# Editing a minibinder against a DUF2513 domain-containing protein

The target is a DUF2513 domain-containing protein from Gammaproteobacteria.

Target sequence: MYDIHIEEFYRDCAVVLLQLYQSFPVKSSVFVEDVAGPDNPDEFGLHSPRFQACFGAMLWLESEGYMSFESTLRQEAIEQATLSALGLRLLNHLSDELAEEDNKLPNVEILRIALKNGTSTHLARLMIHLFSEYKNK

Starting binder sequence: MTEEERAQKAEDLRFGIAKIERAAKKLVKKELKKIFRGRGLSTDDVSPNGITMPQIENVDVDFPDVSEDAKKKLREMAAESKELRKQAKELAQ

Folding the sequences together gives this model.
């Protein structure tokens, strides 16, 4: 079991990657409120810590080489985002050790199932494994 | 106009475009879910590959079964997005 903000980070990464997979290879905008839920900024234009952490996860995915985007919009969205070759490989690869049966699934489908039916801890363990196996050195 | 004012206006236009296009795509998705439910089909996979603005601009051809009320809203959203994109292009010149 991990700290709540760490499990949220991995869940946010999974949701963002799946949205970009759906659009691939067409570049698209990803909105933080579609991942973390709606949030009204305060009188200074500041969003909640949960919302800010989700935006941070998007920046992290780009900095680690899983995706790219052209720009940000008011810390509420990323524009013209798409998966990198590494991100696409992470999602399309068939992992023998993650398969429960002889029917091997691409990692993207395993992630879809985990998001729908799994616990946050299970999803975090899955994302930790995937980022470890598919990373730039 | 100052460079800072120009940069702020450009960001405002991009934000407006992104919000309208997101709303239009969500409206199409909502309409497709209604259609699938009416046919007894699962809605889990509605619009899996992302709806595009060119498809929405051609709503009568690309989404013929969407309600006429929704088509009217989609045409208005597409026209507004196109106008904002024109303003953004002019600002960049």
């Amino acid at each position: 079991m991990y700290d709540i903000h760490i499990e949220e980070f991995y869940r946010d990464c999974a949701v963002v990657l799946l949205q970009l997979y759906q659009s691939f290879p067409v570049k698209s905008s990803v909105f933080v409120e579609d991942v973390a839920g709606p949030d009204n900024p305060d009188e200074f234009g500041l969003h909640s810590p949960r919302f800010q952490a989700c935006f941070g996860a998007m920046l992290w995915l780009e900095s680690e080489g899983y995706m790219s985007f052209e720009s940000t919009l008011r810390q509420e969205a990323i524009e013209q985002a798409t998966l990198s070759a590494l991100g696409l490989r992470l999602l399309n690869h068939l992992s023998d050790e993650l398969a429960e049966e002889d029917n091997k699934l691409p990692n993207v489908e395993i992630l879809r199932i985990a998001l729908k039916n799994g616990t946050s801890t299970h999803l975090a363990r899955l994302m930790i494994h995937l980022f470890s196996e598919y990373k730039n050195k | 106009m100052t460079e800072e004012e120009r940069a702020q206006k450009a960001e405002d236009l991009r934000f407006g475009i992104a919000k309208i296009e997101r709303a239009a795509k969500k409206l199409v998705k909502k309409e497709l879910k209604k259609i699938f439910r009416g046919r007894g089909l699962s809605t889990d996979d509605v619009s899996p590959n992302g709806i595009t603005m060119p498809q929405i601009e051609n709503v009568d051809v690309d989404f013929p079964d969407v309600s006429e009320d929704a088509k009217k809203k989609l045409r208005e959203m597409a026209a507004e997005s196109k106008e904002l994109r024109k303003q953004a292009k002019e600002l960049a010149q």

Every structure here, and every gain, loss or neutral effect, is a computational estimate rather than a measurement.

## The binder's first helix and the loop beyond it

The binder with I35V is predicted to be comparable to the starting design. Neither isoleucine nor the smaller valine makes lasting contact with the target from this spot in the first helix. Elsewhere, binder Gly50 gains a backbone-to-backbone hydrogen bond with target Gln22, and binder Thr52 settles against target Val26, to no clear benefit. The starting design remains the parent sequence, the best so far and the one the next mutant is made from.

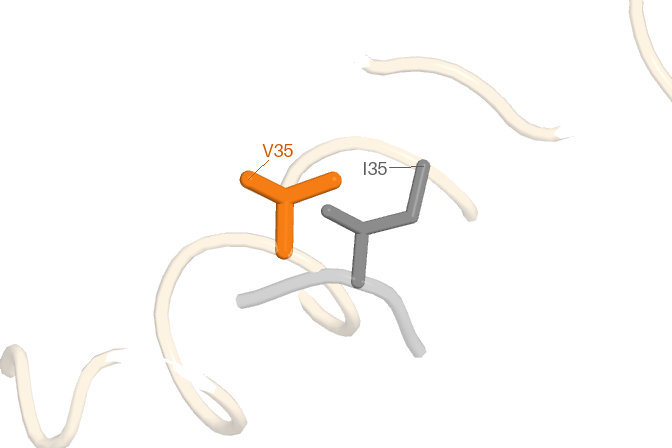
Close-up of I35V, with the old side chain gray and the new one orange; target residues, blue when shown, are too distant to appear. Dashes in these pictures mark polar contacts in a single prediction; the discussion ignores those that don't recur across predictions.

Given Q8F, D12M and D44E, the model expects diminished binding. Binder Asp12 forms a salt bridge with target Arg74, which the uncharged Met12 only grazes. Binder Glu11 and Phe15 also lose their hold on that arginine. Position 8 stays clear of the target, and Glu44 preserves a salt bridge to target Lys116. The lost charge at position 12 is therefore the likeliest cause, though it is not tested alone. The edits are dropped.

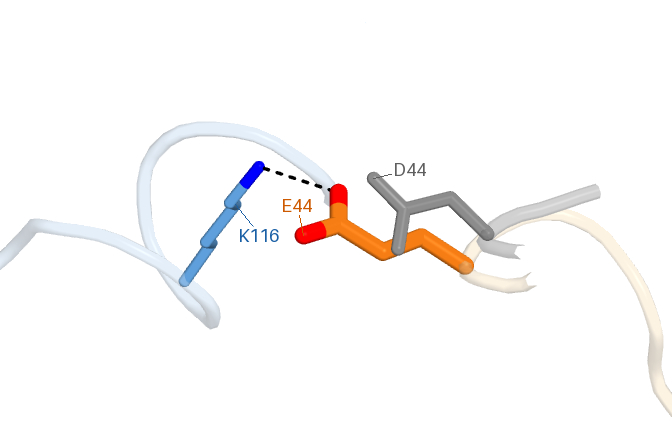
D44E beside target Lys116.

The mutant with D12A, F15Y, A18F and R22E has a far looser predicted grip. It cannot be placed reliably on the target, so only the old contacts offer clues. Binder Asp12 pairs with target Arg74, Phe15 rests on target Arg74 and Glu76, and Ala18 and Arg22 lie against target Phe31. Arg22 also bridges to target Glu33 and Asp34, which a glutamate would probably repel. No single edit can be blamed, and none is kept.

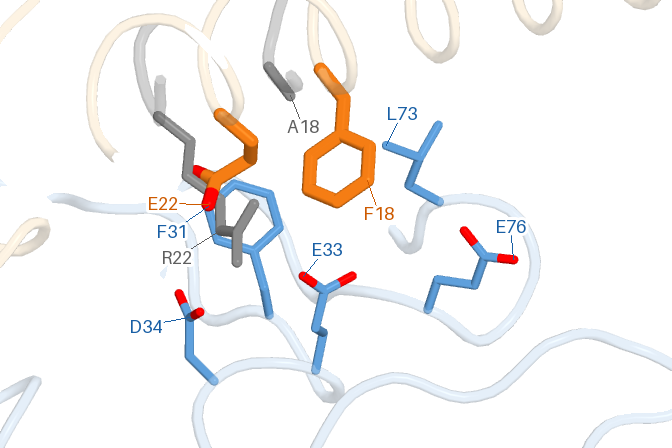
R22E and A18F with target Phe31, Glu33, Asp34, Leu73 and Glu76.

There is reason to expect that V28M, S47N and P48E make binding neither stronger nor weaker. In the binder's loop, Ser47 only brushes target Gln22, and Asn47 gives up that touch. Positions 28 and 48 have no regular partner before or after, so little seems to be at stake. Binder Phe15 picks up contact with target Leu73, but the parent sequence stands.

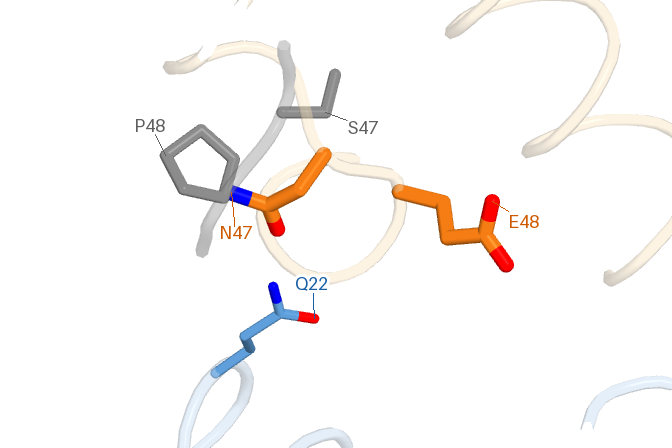
S47N and P48E near target Gln22.

## Around target Arg74 and Glu76, and away from the contact face

Set against the parent sequence, the mutant with F15Y, Q55M, V59P and D69E is computed to bind better. Binder Tyr15 keeps the ring that lies against target Arg74 and Glu76 and adds a hydrogen bond to Glu76, whose carboxylate is a natural partner for a hydroxyl. The other edited positions have no steady contact, and binder Arg14 stops leaning on target Leu73. The hydrogen bond is a plausible source of the gain, but indirect effects of the other edits cannot be excluded. All four enter the parent sequence.

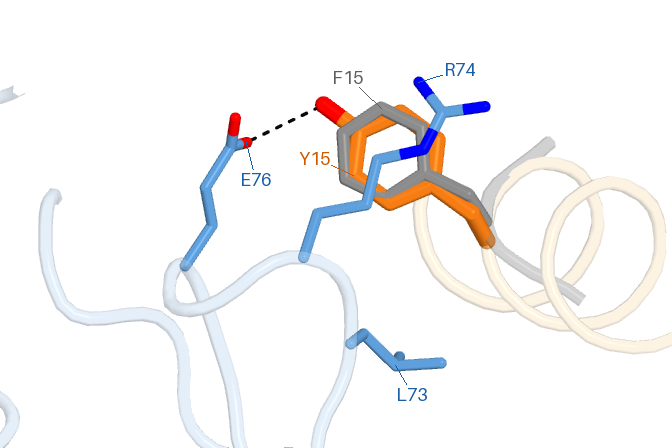
F15Y with target Leu73, Arg74 and Glu76.

Binding with Y15Q, R22H, K26G and G50L is predicted to worsen. Binder Gln15 touches target Leu73 and Arg74 but loses the hydrogen bond to Glu76. His22 offers target Glu33 and Asp34 hydrogen bonds in place of salt bridges, Gly26 gives up the bridge to Asp34, and Leu50 loses a faint touch on target Gln22. Neighboring contacts shift too: binder Ala18 and Lys19 leave target Phe31, with Lys19 now bridging to Glu76. Removing positive charge opposite an acidic patch probably contributes. The mutant is set aside.

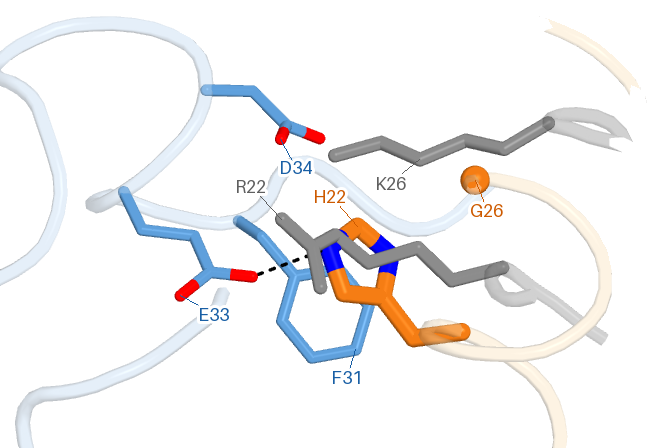
R22H and K26G with target Phe31, Glu33 and Asp34.

With I17T, the binder is predicted to be a far stronger hit than the parent sequence. This edit comes alone and earns the credit, yet neither residue at this first-helix position steadily touches the target. The new contacts appear elsewhere, with binder Thr52 against target Ser23 and binder Pro54 against target Val26. A smaller, more polar side chain may alter how the loop and second helix sit, although the contacts do not show how. Thr17 is carried forward.

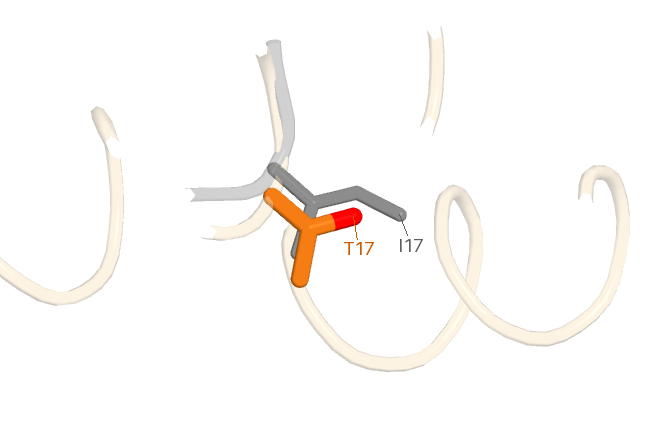
I17T, with no target residue near enough to draw.

Given D12Y, K25N, P48T and G50A, expected binding is greatly diminished. Binder Tyr12 lies against target Arg74 but cannot replace aspartate's charge. Asn25 and Ala50 lose light touches on target Ser28 and Gln22, respectively, while Thr48 still grazes Gln22. The loop gains hydrogen bonds to the target's backbone, but binder Thr52 and Pro54 leave the patch formed by target Ser23 and Val26. Either this or the missing salt bridge could explain the drop. The parent sequence is unchanged.

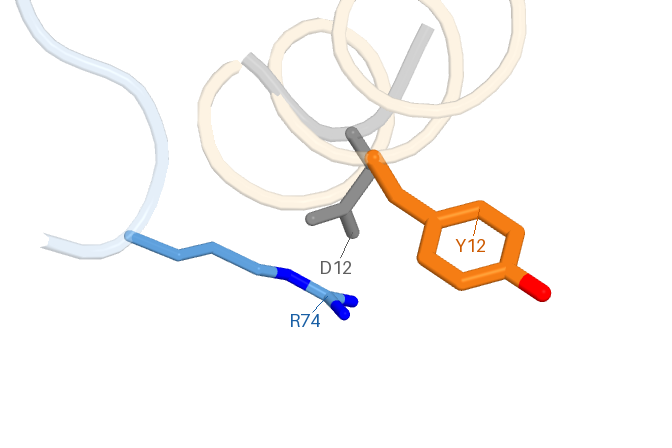
D12Y beside target Arg74.

## The edge near target Asp34

The K9L, K26R and P64G mutant has a looser modelled grip than the parent sequence. Binder Lys26 only skims target Asp34 in the parent's structure, whereas Arg26 forms a salt bridge with it. Binder Asn49 also gains contacts with target Gln19 and Gln22, and positions 9 and 64 remain off the interface. These contacts do not explain the loss, a reminder that an added salt bridge guarantees nothing. The edits are discarded.

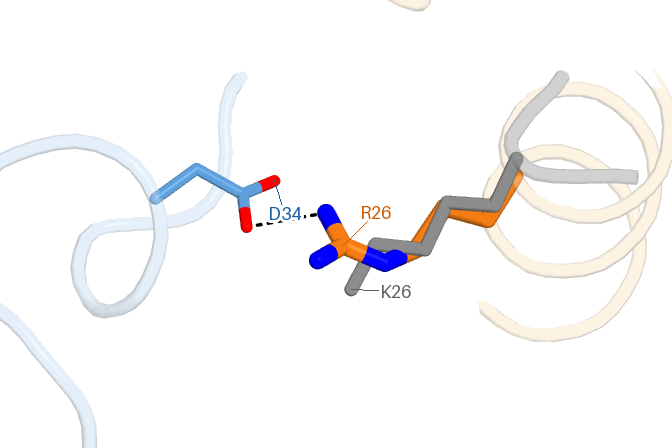
K26R beside target Asp34.

There is reason to expect that I35V, P48E and S81A strengthen binding. The contacts offer no explanation. Binder positions 35 and 81 have no steady target partner, and position 48 trades a light touch on target Gln22 for a negative charge near target Asp34, normally unfavorable. I35V and P48E each appeared in neutral mutants, but on a different parent sequence, so S81A cannot be singled out. All three are carried forward.

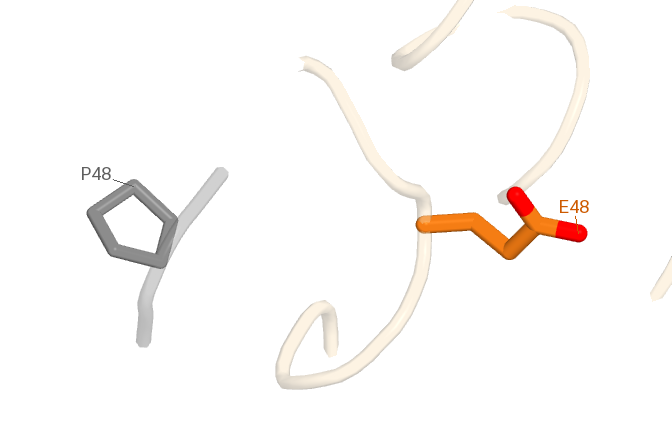
P48E, with the earlier binder laid onto the mutant's pose and no target residue close enough to show.

## Facing target Glu79, Phe31 and Glu33

Compared with the parent sequence, the mutant with Y15E, R22M, P54W and R85Q is computed to bind far worse. No trustworthy arrangement of the complex emerges, but the old contacts suggest why. Binder Glu15 would put an acid beside target Glu76, and Met22 cannot form salt bridges with target Glu33 and Asp34. Trp54 adds bulk where proline meets target Val26, and Gln85 removes the third helix's salt bridge to target Glu79. Nothing is kept.

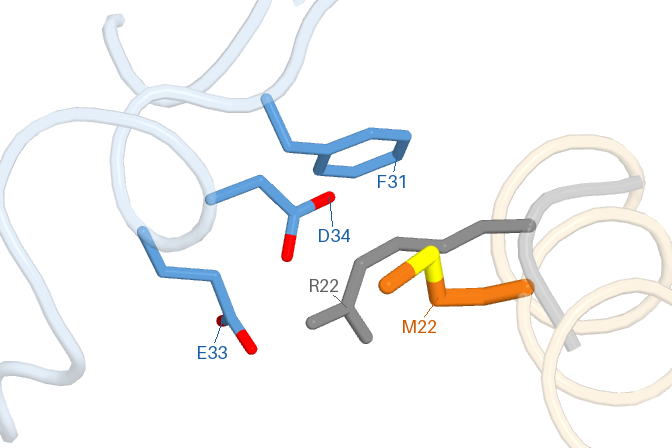
R22M with target Phe31, Glu33 and Asp34, the mutant laid onto the parent's pose.

Predicted binding with R14Q, A18I, P54M and R85Q worsens sharply. This mutant's placement is also too uncertain to read. In the parent sequence, Arg14 and Arg85 both pair with target Glu79, so the glutamines would deprive it of those charged partners. The compact Ala18 and Pro54 fit against target Phe31 and Val26, respectively, where larger side chains might crowd. These effects cannot be separated, and the parent sequence stays.

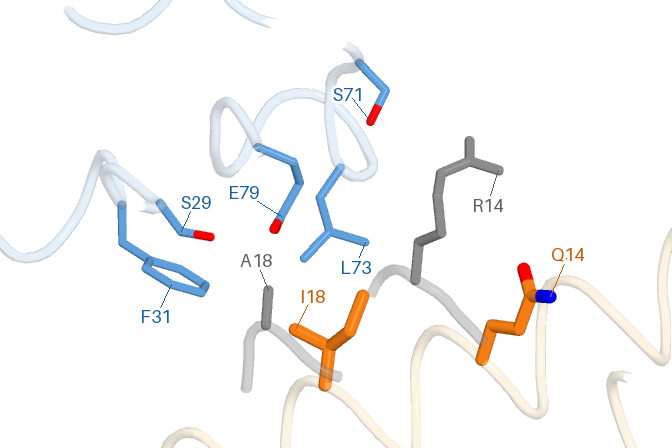
A18I and R14Q with target Ser29, Phe31, Ser71, Leu73 and Glu79.

The binder with R14K is predicted to be on a par with the parent sequence. Lys14 gives up arginine's close packing against target Glu79 but retains the salt bridge. This suggests that positive charge matters more here than the side chain's exact shape. With no clear gain, Arg14 is retained.

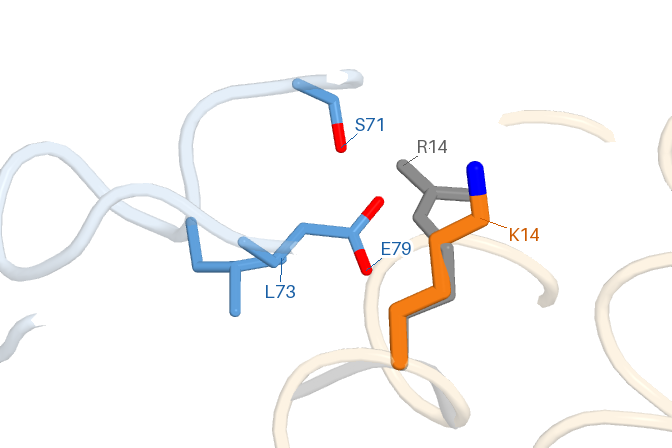
R14K with target Ser71, Leu73 and Glu79.

Given R22H alone, the model expects much weaker binding. Binder His22 still lies against target Phe31 and Glu33, but the salt bridges to Glu33 and Asp34 become hydrogen bonds. Histidine is shorter than arginine and mostly uncharged at neutral pH, so it probably suits this acidic pair less well. Losses also run along the binder's helix: Ala18 leaves Phe31, Arg14 loses its packing against target Glu79, and Glu11 loses its hydrogen bond to the backbone of target Arg74. Arg22 stays.

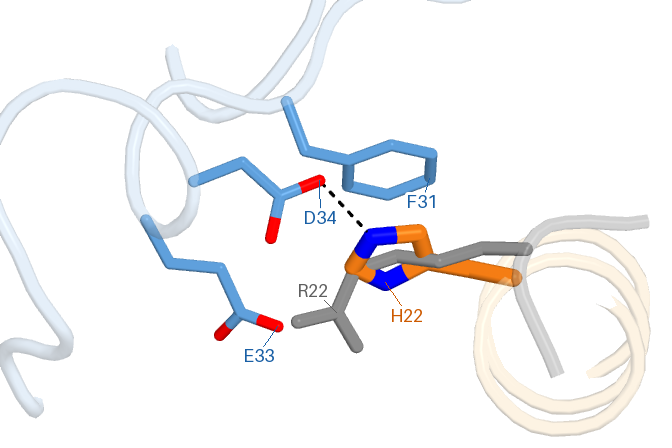
R22H with target Phe31, Glu33 and Asp34.

The mutant with K19I, R22H and N49Y is predicted to hold the target more loosely. Binder Ile19 rests on target Phe31 as lysine does, Tyr49 loses asparagine's contact with target Gln22, and His22 again lacks arginine's salt bridges. The loss is milder than with R22H alone. Binder Asp45 now pairs with target Lys116, and binder Lys26 switches from target Asp34 to Glu33, which may partly compensate. The edits are not adopted.

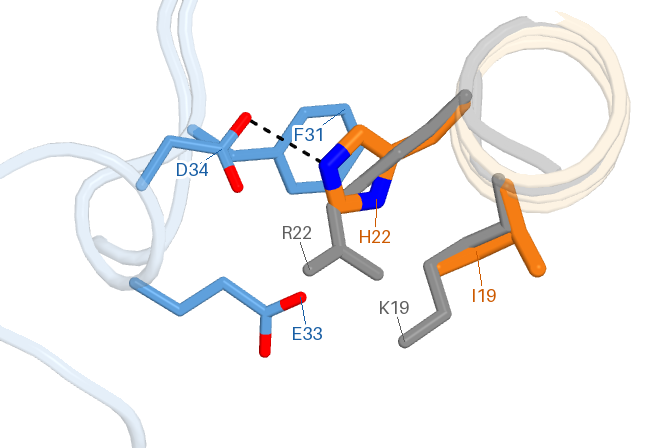
R22H and K19I with target Phe31, Glu33 and Asp34.

E11M, R14E, R22Q and K25R together are expected to weaken binding. Binder Met11 loses the hydrogen bond to the backbone of target Arg74, and Glu14 faces target Glu79 with a like charge. Gln22 keeps contact with target Phe31 but swaps the salt bridges to Glu33 and Asp34 for hydrogen bonds. Arg25 reaches the backbone of target Ser29, and binder Lys19 pairs with Glu33, but such gains apparently fall short. The parent sequence stands.

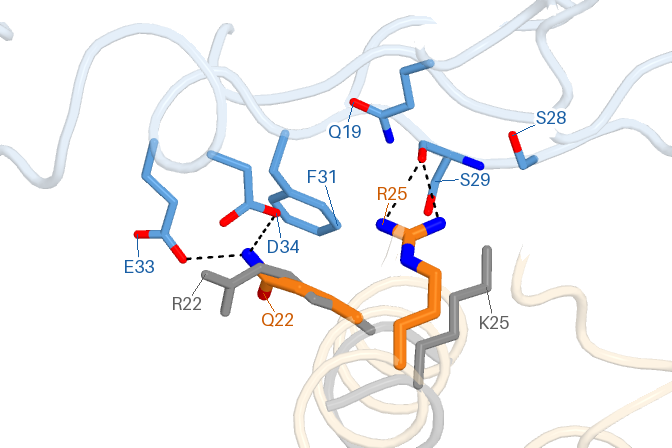
R22Q and K25R with target Ser28, Ser29, Phe31, Glu33 and Asp34.

## The whole interface

The best design overall carries F15Y, I17T, I35V, P48E, Q55M, V59P, D69E and S81A. It is predicted to bind far better than the start, and its interface is modelled with confidence.

Final binder sequence: MTEEERAQKAEDLRYGTAKIERAAKKLVKKELKKVFRGRGLSTDDVSENGITMPMIENPDVDFPDVSEEAKKKLREMAAEAKELRKQAKELAQ

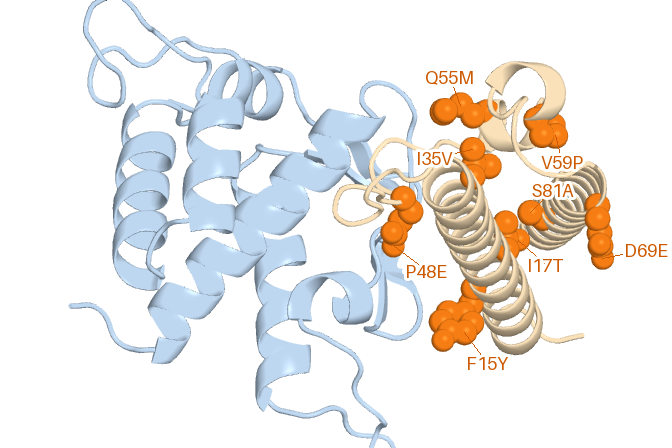
The final complex, with the target pale blue, the binder pale orange and side chains that differ from the start as orange spheres.

The predictions favor a first helix whose charges complement the target's. The clearest case is binder Arg22, which lies on target Phe31 while pairing with Glu33 and Asp34, with binder Lys26 also reaching Asp34. Position 14 suits either arginine or lysine opposite target Glu79, joined by binder Arg85. At target Arg74, the favored binder residues are Asp12 for the charge and Glu11 for the backbone, although neither is tested alone.

Around these charges, the favored design places Tyr15 against target Arg74 and Glu76, and a small Ala18 and Lys19 against target Phe31. Binder Asn49, Thr52 and Pro54 cover a second patch at target Gln22, Ser23 and Val26. Thr17 is strongly favored over isoleucine despite making no steady contact itself.

The predictions argue most firmly against replacing binder Arg22. With less certainty, because the edits come in groups, they also argue against removing the binder's charges at 12, 14 and 85, losing the aromatic ring at 15, or adding bulk at 18 and 54.